# Editing a Minibinder Against a Glyoxalase Superfamily Enzyme

The target is a glyoxalase superfamily enzyme from Actinomycetes, possibly a 3-demethylubiquinone-9 3-methyltransferase.

Target sequence: MQKIVTNIWYTDGAAQAAAEFYTSLFDDGRITGSIPFVEDAHGEPGTAMVVNFELAGQQFTGINGDDSAKHDHAMSLLVNCEGQDEIDRLWDAFLANGGKEIECGWIADKWGVNWQVWSTEAERYVGGPDRAGAERAVKAMYAMKKIDLQGLKDAYEGA

Starting binder sequence, 64 residues: MEKSKFQQVGNEIHDAVVELIDRGDDEKLTRIAREIINEHKDELSDGEIATLYNMFALLLRLWN

Every structure and every binding outcome below is computed from modeled complexes of target and binder; none has been measured.

## Round 1: glutamine 7 to isoleucine

The sequence containing glutamine 7 to isoleucine is predicted to bind the target far more loosely, so the starting design remains the running best. Residue 7 lies on the binder's first helix. Glutamine rests against the target's Tyr142 and Ala143, while isoleucine keeps only Ala143. The likely reason is the lost contact with Tyr142, whose ring and hydroxyl can suit a side chain that is both long and polar.

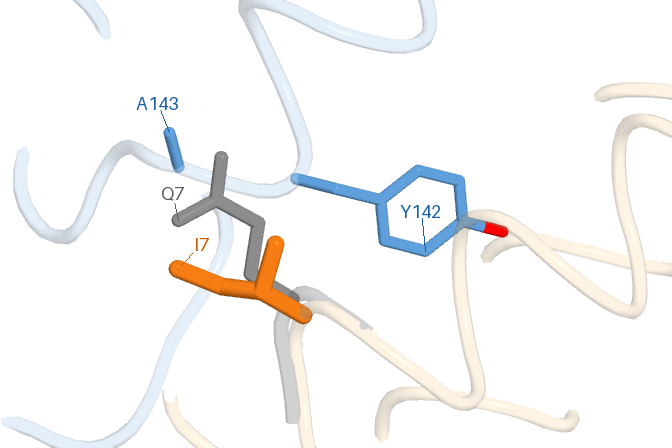
Glutamine 7 to isoleucine, with the old side chain in gray, the new one in orange and the target's Tyr142 and Ala143 in blue. Each close-up shows one of several predicted models, with close polar atoms joined by dashes; only those that persist from model to model count as bonds in the text.

## Round 2: tryptophan 63 to tyrosine

With tryptophan 63 to tyrosine in place, the binder is predicted to underperform the running best, and the edit is dropped. Residue 63 sits near the end of the binder's third helix. Tryptophan's side chain hydrogen-bonds to the backbone of the target's Val126 and also lies against Arg131, Ala134 and Glu135. Tyrosine keeps the hydrogen bond but loses all three of those neighbors. The smaller ring probably covers too little of the surface, which suggests that the hydrogen bond alone is not enough here.

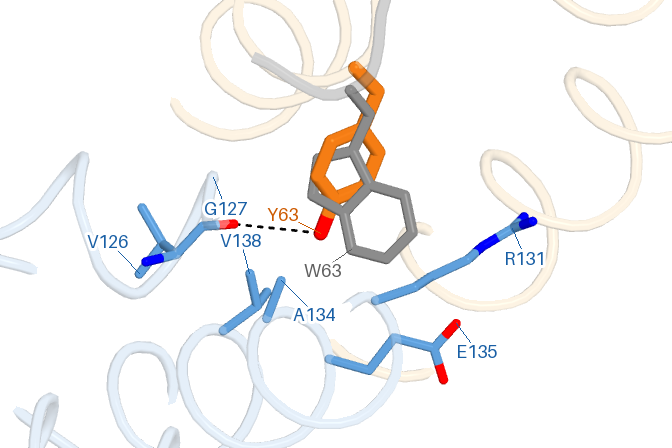
Tryptophan 63 to tyrosine, beside the target's Val126, Arg131, Ala134 and Glu135.

## Round 3: threonine 51 to isoleucine

Now, when it comes to threonine 51 to isoleucine, predicted binding to the target stays about where it was, and the running best is unchanged. Threonine 51, on the third helix, touches the target's Glu103, Cys104 and Trp106. Isoleucine holds all three and adds Ile102. Elsewhere, the binder's Met55 gains Trp118 while its Leu62 loses Val126. These small gains and losses may simply offset one another.

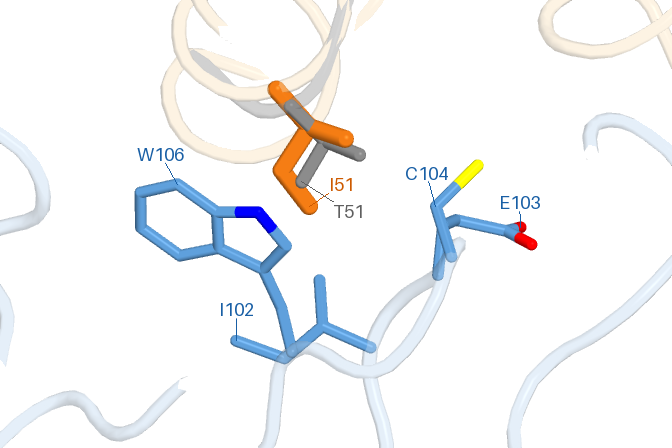
Threonine 51 to isoleucine, beside the target's Ile102, Glu103, Cys104 and Trp106.

## Round 4: valine 18 to tyrosine

I'd call valine 18 to tyrosine a loser for binding the target, as far as the model can predict, and valine stays. On the first helix, valine 18 touches the target's Glu135. Tyrosine keeps that contact and adds Arg131, yet two contacts made by other binder residues disappear: Leu59 with Tyr142, and Trp63 with Glu135. A plausible reading is that the bulkier side chain gains locally but disturbs its surroundings.

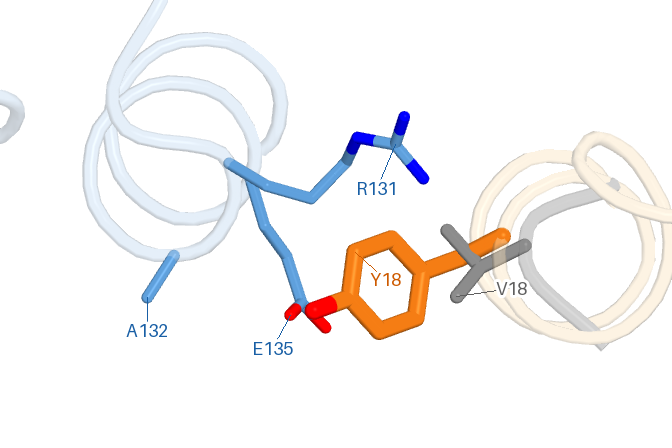
Valine 18 to tyrosine, beside the target's Arg131 and Glu135.

## Round 5: threonine 51 to valine

The sequence containing threonine 51 to valine is predicted to bind the target more tightly, and valine 51 is carried forward in a new running best. The side chain meets the same three target residues as before, Glu103, Cys104 and Trp106, while Leu58 of the binder loses its contact with Glu123. Valine is close to threonine in size but has a methyl group in place of the hydroxyl. Shedding that polar group where Cys104 and Trp106 lie close by may be what helps, though the contact list itself shows no gain.

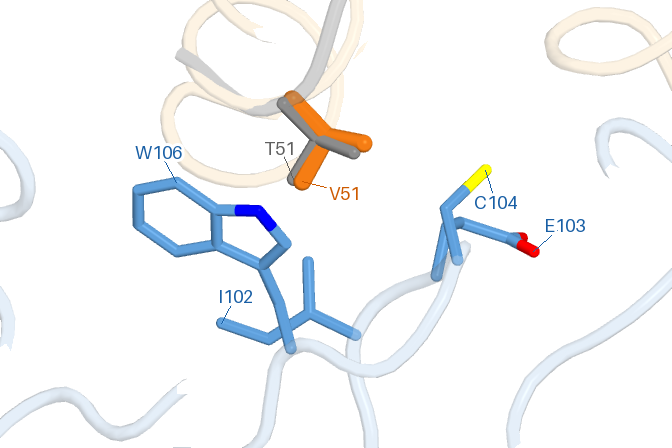
Threonine 51 to valine, beside the target's Glu103, Cys104 and Trp106.

## Round 6: phenylalanine 6 to methionine

With phenylalanine 6 to methionine in place, the binder is expected to underperform the running best, so phenylalanine stays. Near the start of the first helix, phenylalanine 6 meets the target's Glu103, Cys104 and Tyr142. Methionine loses Cys104. Farther away, contact with the target's Val126 passes from the binder's Leu62 to its Leu59. Methionine is greasy but flexible and not aromatic, so it probably fills this spot less well than a rigid ring.

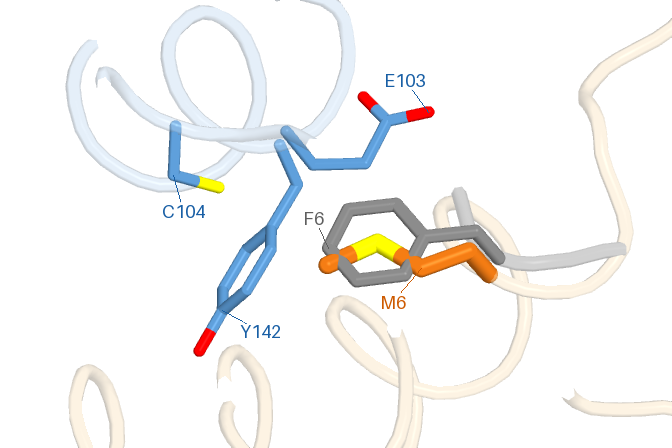
Phenylalanine 6 to methionine, beside the target's Glu103, Cys104 and Tyr142.

## Round 7: leucine 62 to isoleucine

Now, when it comes to leucine 62 to isoleucine, predicted binding to the target gets worse, and leucine is retained. Leucine 62, on the third helix, reaches the target's Glu123, Val126 and Gly127; isoleucine gives up Val126. The binder's Leu59 picks up Val126 instead, and its Met55 gains Trp118, but neither appears to compensate. The two side chains have the same number of atoms, so the difference probably lies in their shape rather than their greasiness.

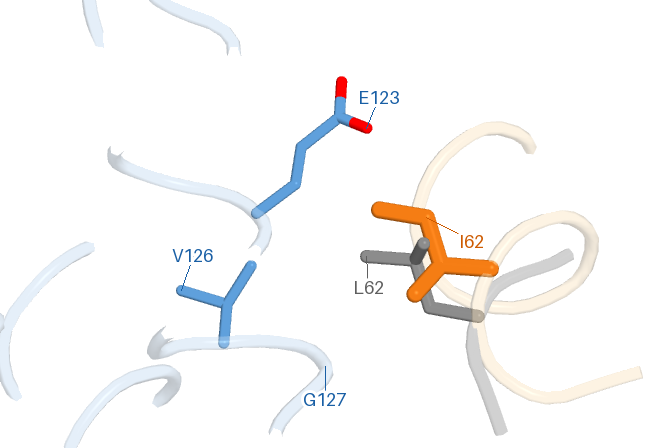
Leucine 62 to isoleucine, beside the target's Glu123, Val126 and Gly127.

## Round 8: phenylalanine 6 to tyrosine and asparagine 11 to proline

I'd call phenylalanine 6 to tyrosine with asparagine 11 to proline a clear loser for binding the target; the predicted drop is large, and neither edit is kept. Tyrosine 6 loses the target's Cys104. Proline 11 keeps asparagine's contact with Lys139 and adds Tyr142, while the binder's Gln7 loses both of its target contacts. Proline often disrupts a helix, and residue 11 lies within one, so it is a reasonable suspect. Still, the edits came together and their effects cannot be separated.

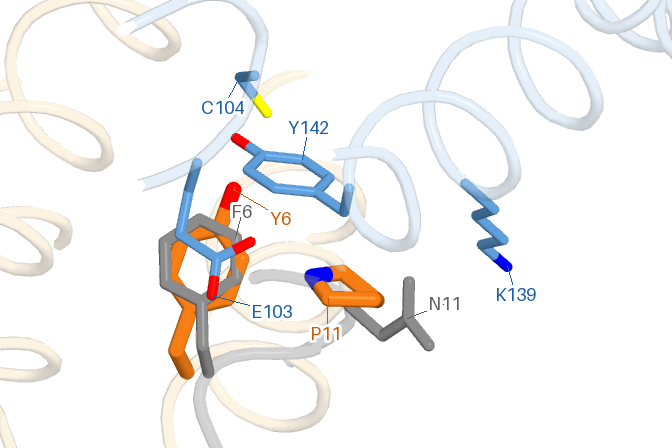
Phenylalanine 6 to tyrosine and asparagine 11 to proline, beside the target's Glu103, Cys104, Lys139 and Tyr142.

## Round 9: phenylalanine 6 to serine

The sequence containing phenylalanine 6 to serine is predicted to bind the target far more loosely, and phenylalanine stays again. Serine retains only a marginal contact with the target's Glu103 and loses Cys104 and Tyr142 altogether. A new contact between the binder's Met55 and Trp118 does not rescue the design. Serine is small and polar, so it probably leaves unfilled the space that the aromatic ring occupied.

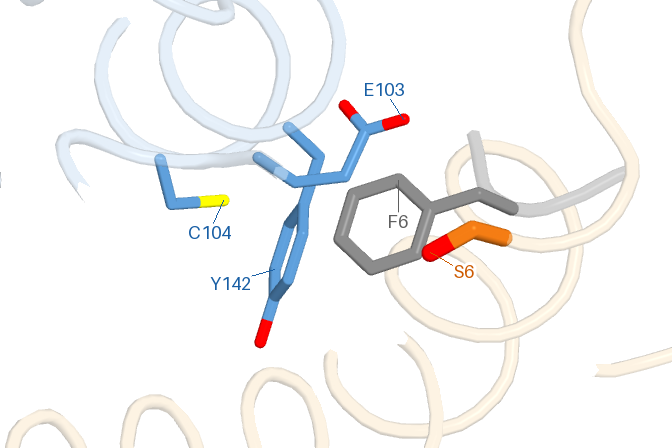
Phenylalanine 6 to serine, beside the target's Glu103, Cys104 and Tyr142.

## Round 10: valine 51 to histidine

With valine 51 to histidine in place, the binder is predicted to fall far short of the running best, so valine 51 remains. Valine touches the target's Glu103, Cys104 and Trp106. For histidine, the model cannot settle on a placement, so no contact can be read with confidence. A larger, polar ring may be hard to accommodate where the compact valine fits.

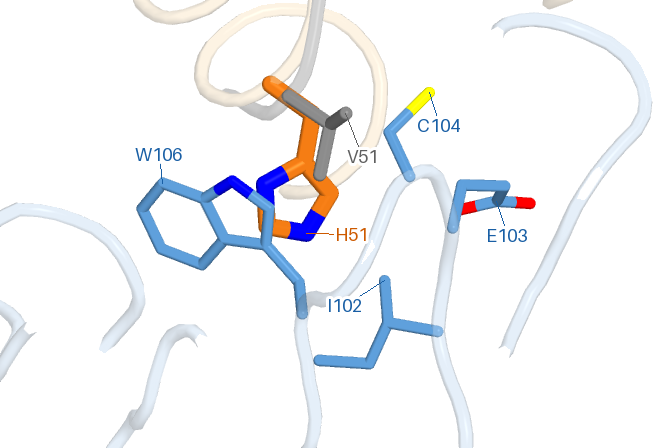
Valine 51 to histidine, beside the target's Glu103, Cys104 and Trp106.

## Round 11: isoleucine 21 to leucine and glycine 47 to alanine

Now, when it comes to isoleucine 21 to leucine with glycine 47 to alanine, predicted binding to the target stays about where it was, and neither edit is carried forward. Residue 21, on the first helix, has no steady target contact in either form. On the third helix, glycine 47 only grazes the target's His73 and Ile102, and alanine rests on them more firmly. That one extra methyl group apparently adds little, although the pairing could hide opposing effects.

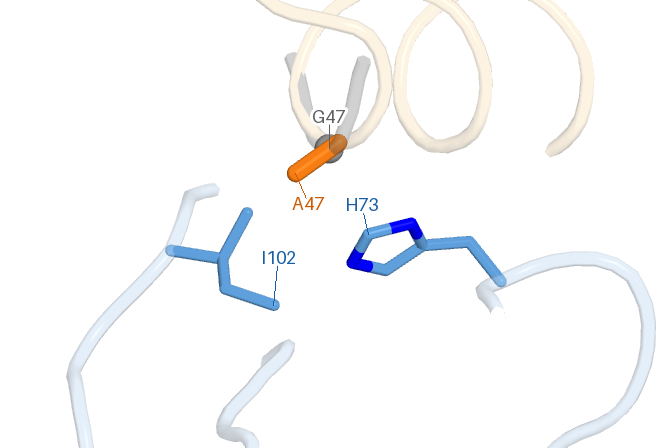
Glycine 47 to alanine, from the round that also changes isoleucine 21, beside the target's His73 and Ile102.

## Round 12: tryptophan 63 to histidine

I'd call tryptophan 63 to histidine a loser for binding the target, by the model's prediction, and tryptophan stays. Histidine makes no steady contact with the target: the hydrogen bond to the backbone of Val126 goes, and so do the contacts with Arg131, Ala134 and Glu135. Like tyrosine before it, histidine offers a smaller ring, and it probably cannot cover the same surface.

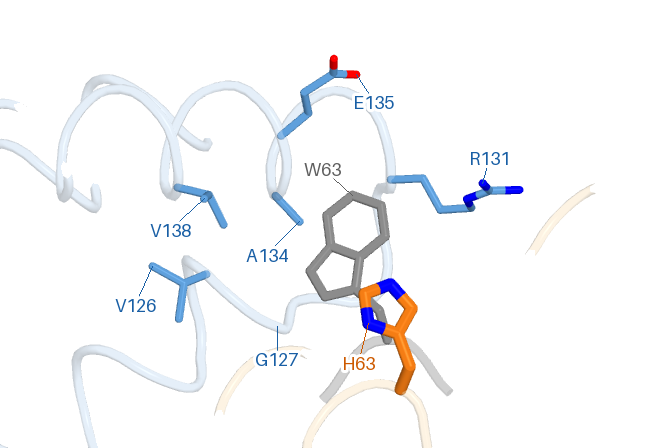
Tryptophan 63 to histidine, beside the target's Val126, Arg131, Ala134 and Glu135.

## Round 13: aspartate 15 to histidine and aspartate 46 to isoleucine

The sequence containing aspartate 15 to histidine and aspartate 46 to isoleucine is predicted to bind the target more loosely, and both aspartates remain. On the first helix, aspartate 15 forms a salt bridge with the target's Lys139, despite lying near the like-charged Glu135. Histidine 15 makes no steady contact, and the binder's Asn11 also loses Lys139. On the third helix, isoleucine 46 settles against His73, which aspartate only grazed, and the backbone of the binder's Gly47 gains a hydrogen bond to His73. The lost salt bridge is a likely cause, but the pair does not prove it.

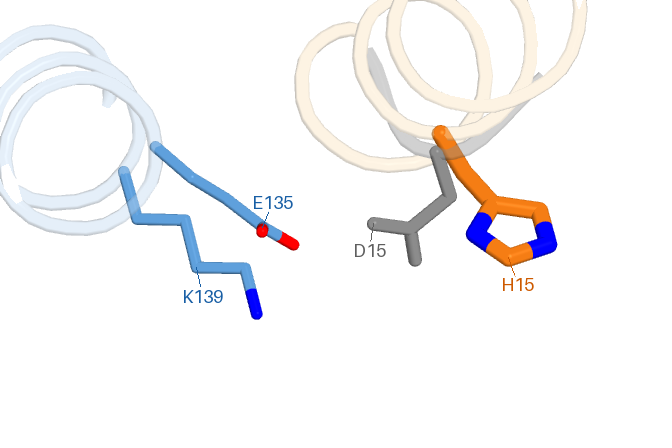
Aspartate 15 to histidine, from the round that also changes aspartate 46, beside the target's Glu135 and Lys139.

## Round 14: methionine 1 to serine and glutamate 48 to glutamine

With methionine 1 to serine and glutamate 48 to glutamine in place, the binder is predicted to outperform the running best, and both edits are carried forward. Residue 1 lies in a loop and has no steady target contact before or after. Glutamate 48, on the third helix, sits near the target's Glu103, where two negative charges should repel. Glutamine removes one charge and forms a hydrogen bond with Glu103. That makes it the likelier source of the gain, though the edits were not tested apart.

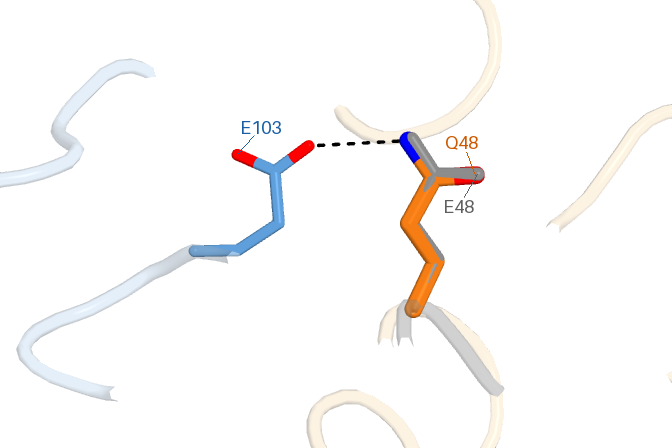
Glutamate 48 to glutamine, from the round that also changes methionine 1, beside the target's Glu103.

## Round 15: histidine 14 to leucine

Now, when it comes to histidine 14 to leucine, predicted binding to the target gets better, and leucine 14 joins the running best. Histidine 14, on the first helix, touches the target's Glu135 and Val138. Leucine keeps both and adds Lys139. A greasy side chain probably suits Val138 and the carbon chain of Lys139 better than a polar ring does.

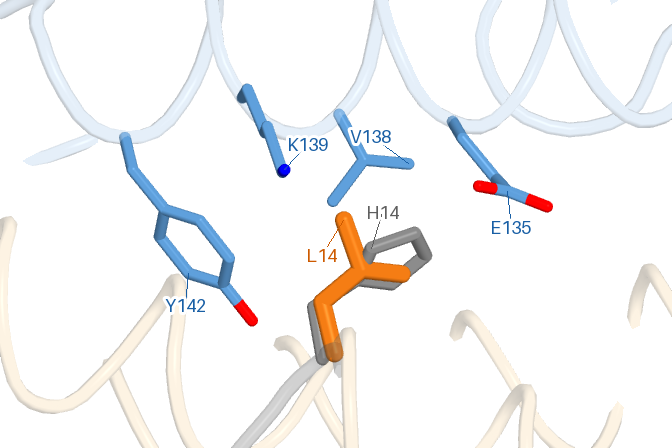
Histidine 14 to leucine, beside the target's Glu135, Val138 and Lys139.

## Round 16: glutamate 39 to lysine

I'd call glutamate 39 to lysine neutral for binding the target, at least in prediction, and glutamate stays. Residue 39 is on the second helix and has no steady target contact in either form. Even a full reversal of charge appears to matter little this far from the interface.

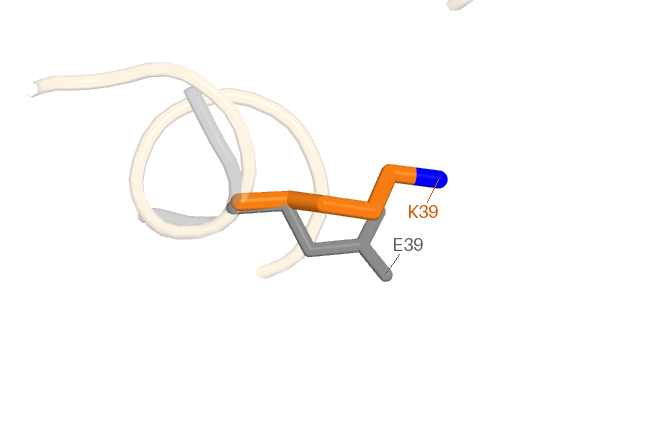
Glutamate 39 to lysine, with no target residue close enough to be drawn.

## Round 17: glutamate 12 to glutamine

The sequence containing glutamate 12 to glutamine is predicted to bind the target with about the same tightness, and the edit is not carried forward. Residue 12 is on the first helix, but neither side chain makes a steady target contact. Removing its charge therefore has little to act on.

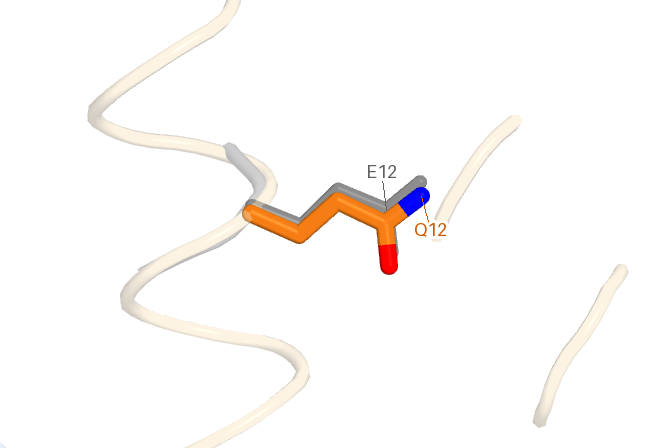
Glutamate 12 to glutamine, with no target residue close enough to be drawn.

## The final design

The overall best is the round 15 design, which carries methionine 1 to serine, histidine 14 to leucine, glutamate 48 to glutamine and threonine 51 to valine. It is predicted to bind far better than the starting design, and its modeled interface is confident.

Final binder sequence: SEKSKFQQVGNEILDAVVELIDRGDDEKLTRIAREIINEHKDELSDGQIAVLYNMFALLLRLWN

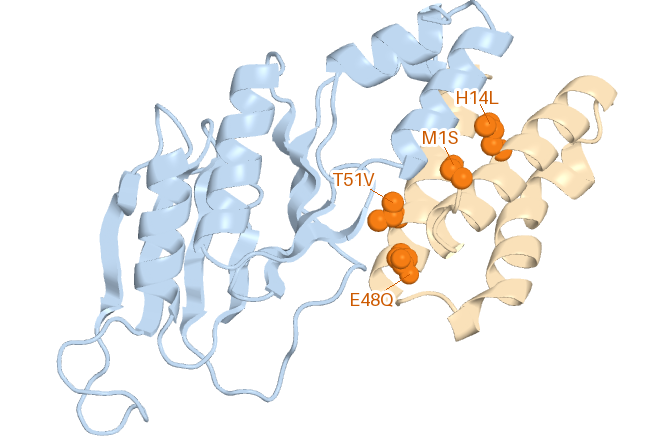
The whole final complex, with the target in pale blue, the binder in pale orange and the side chains that differ from the start as orange spheres.

## What this target wants from a binder

The predictions favor a binder that lays its first and third helices on the target, with each position matched to its neighbors. Position 6 favors phenylalanine beside Cys104 and Tyr142: methionine and serine both do worse, and tyrosine fails in a pair that leaves its own effect uncertain. Position 63 favors tryptophan, whose breadth neither tyrosine nor histidine replaces. Position 62 favors leucine over isoleucine, and position 7 favors glutamine over isoleucine, so greasier is not always better.

Position 51 favors compact valine; threonine and isoleucine trail it modestly, and histidine falls far behind. Position 14 favors leucine over histidine, and position 18 favors valine over the bulkier tyrosine.

Charge needs equal care. Near Glu103, an uncharged glutamine at position 48 looks preferable to glutamate, and near Lys139, an aspartate at position 15 looks worth keeping; both lessons come from paired edits and remain tentative. The predictions advise against shrinking the large aromatic side chains, crowding valine 18, or placing negative charge beside Glu103. They also suggest that edits away from the interface, as at positions 12 and 39, change little.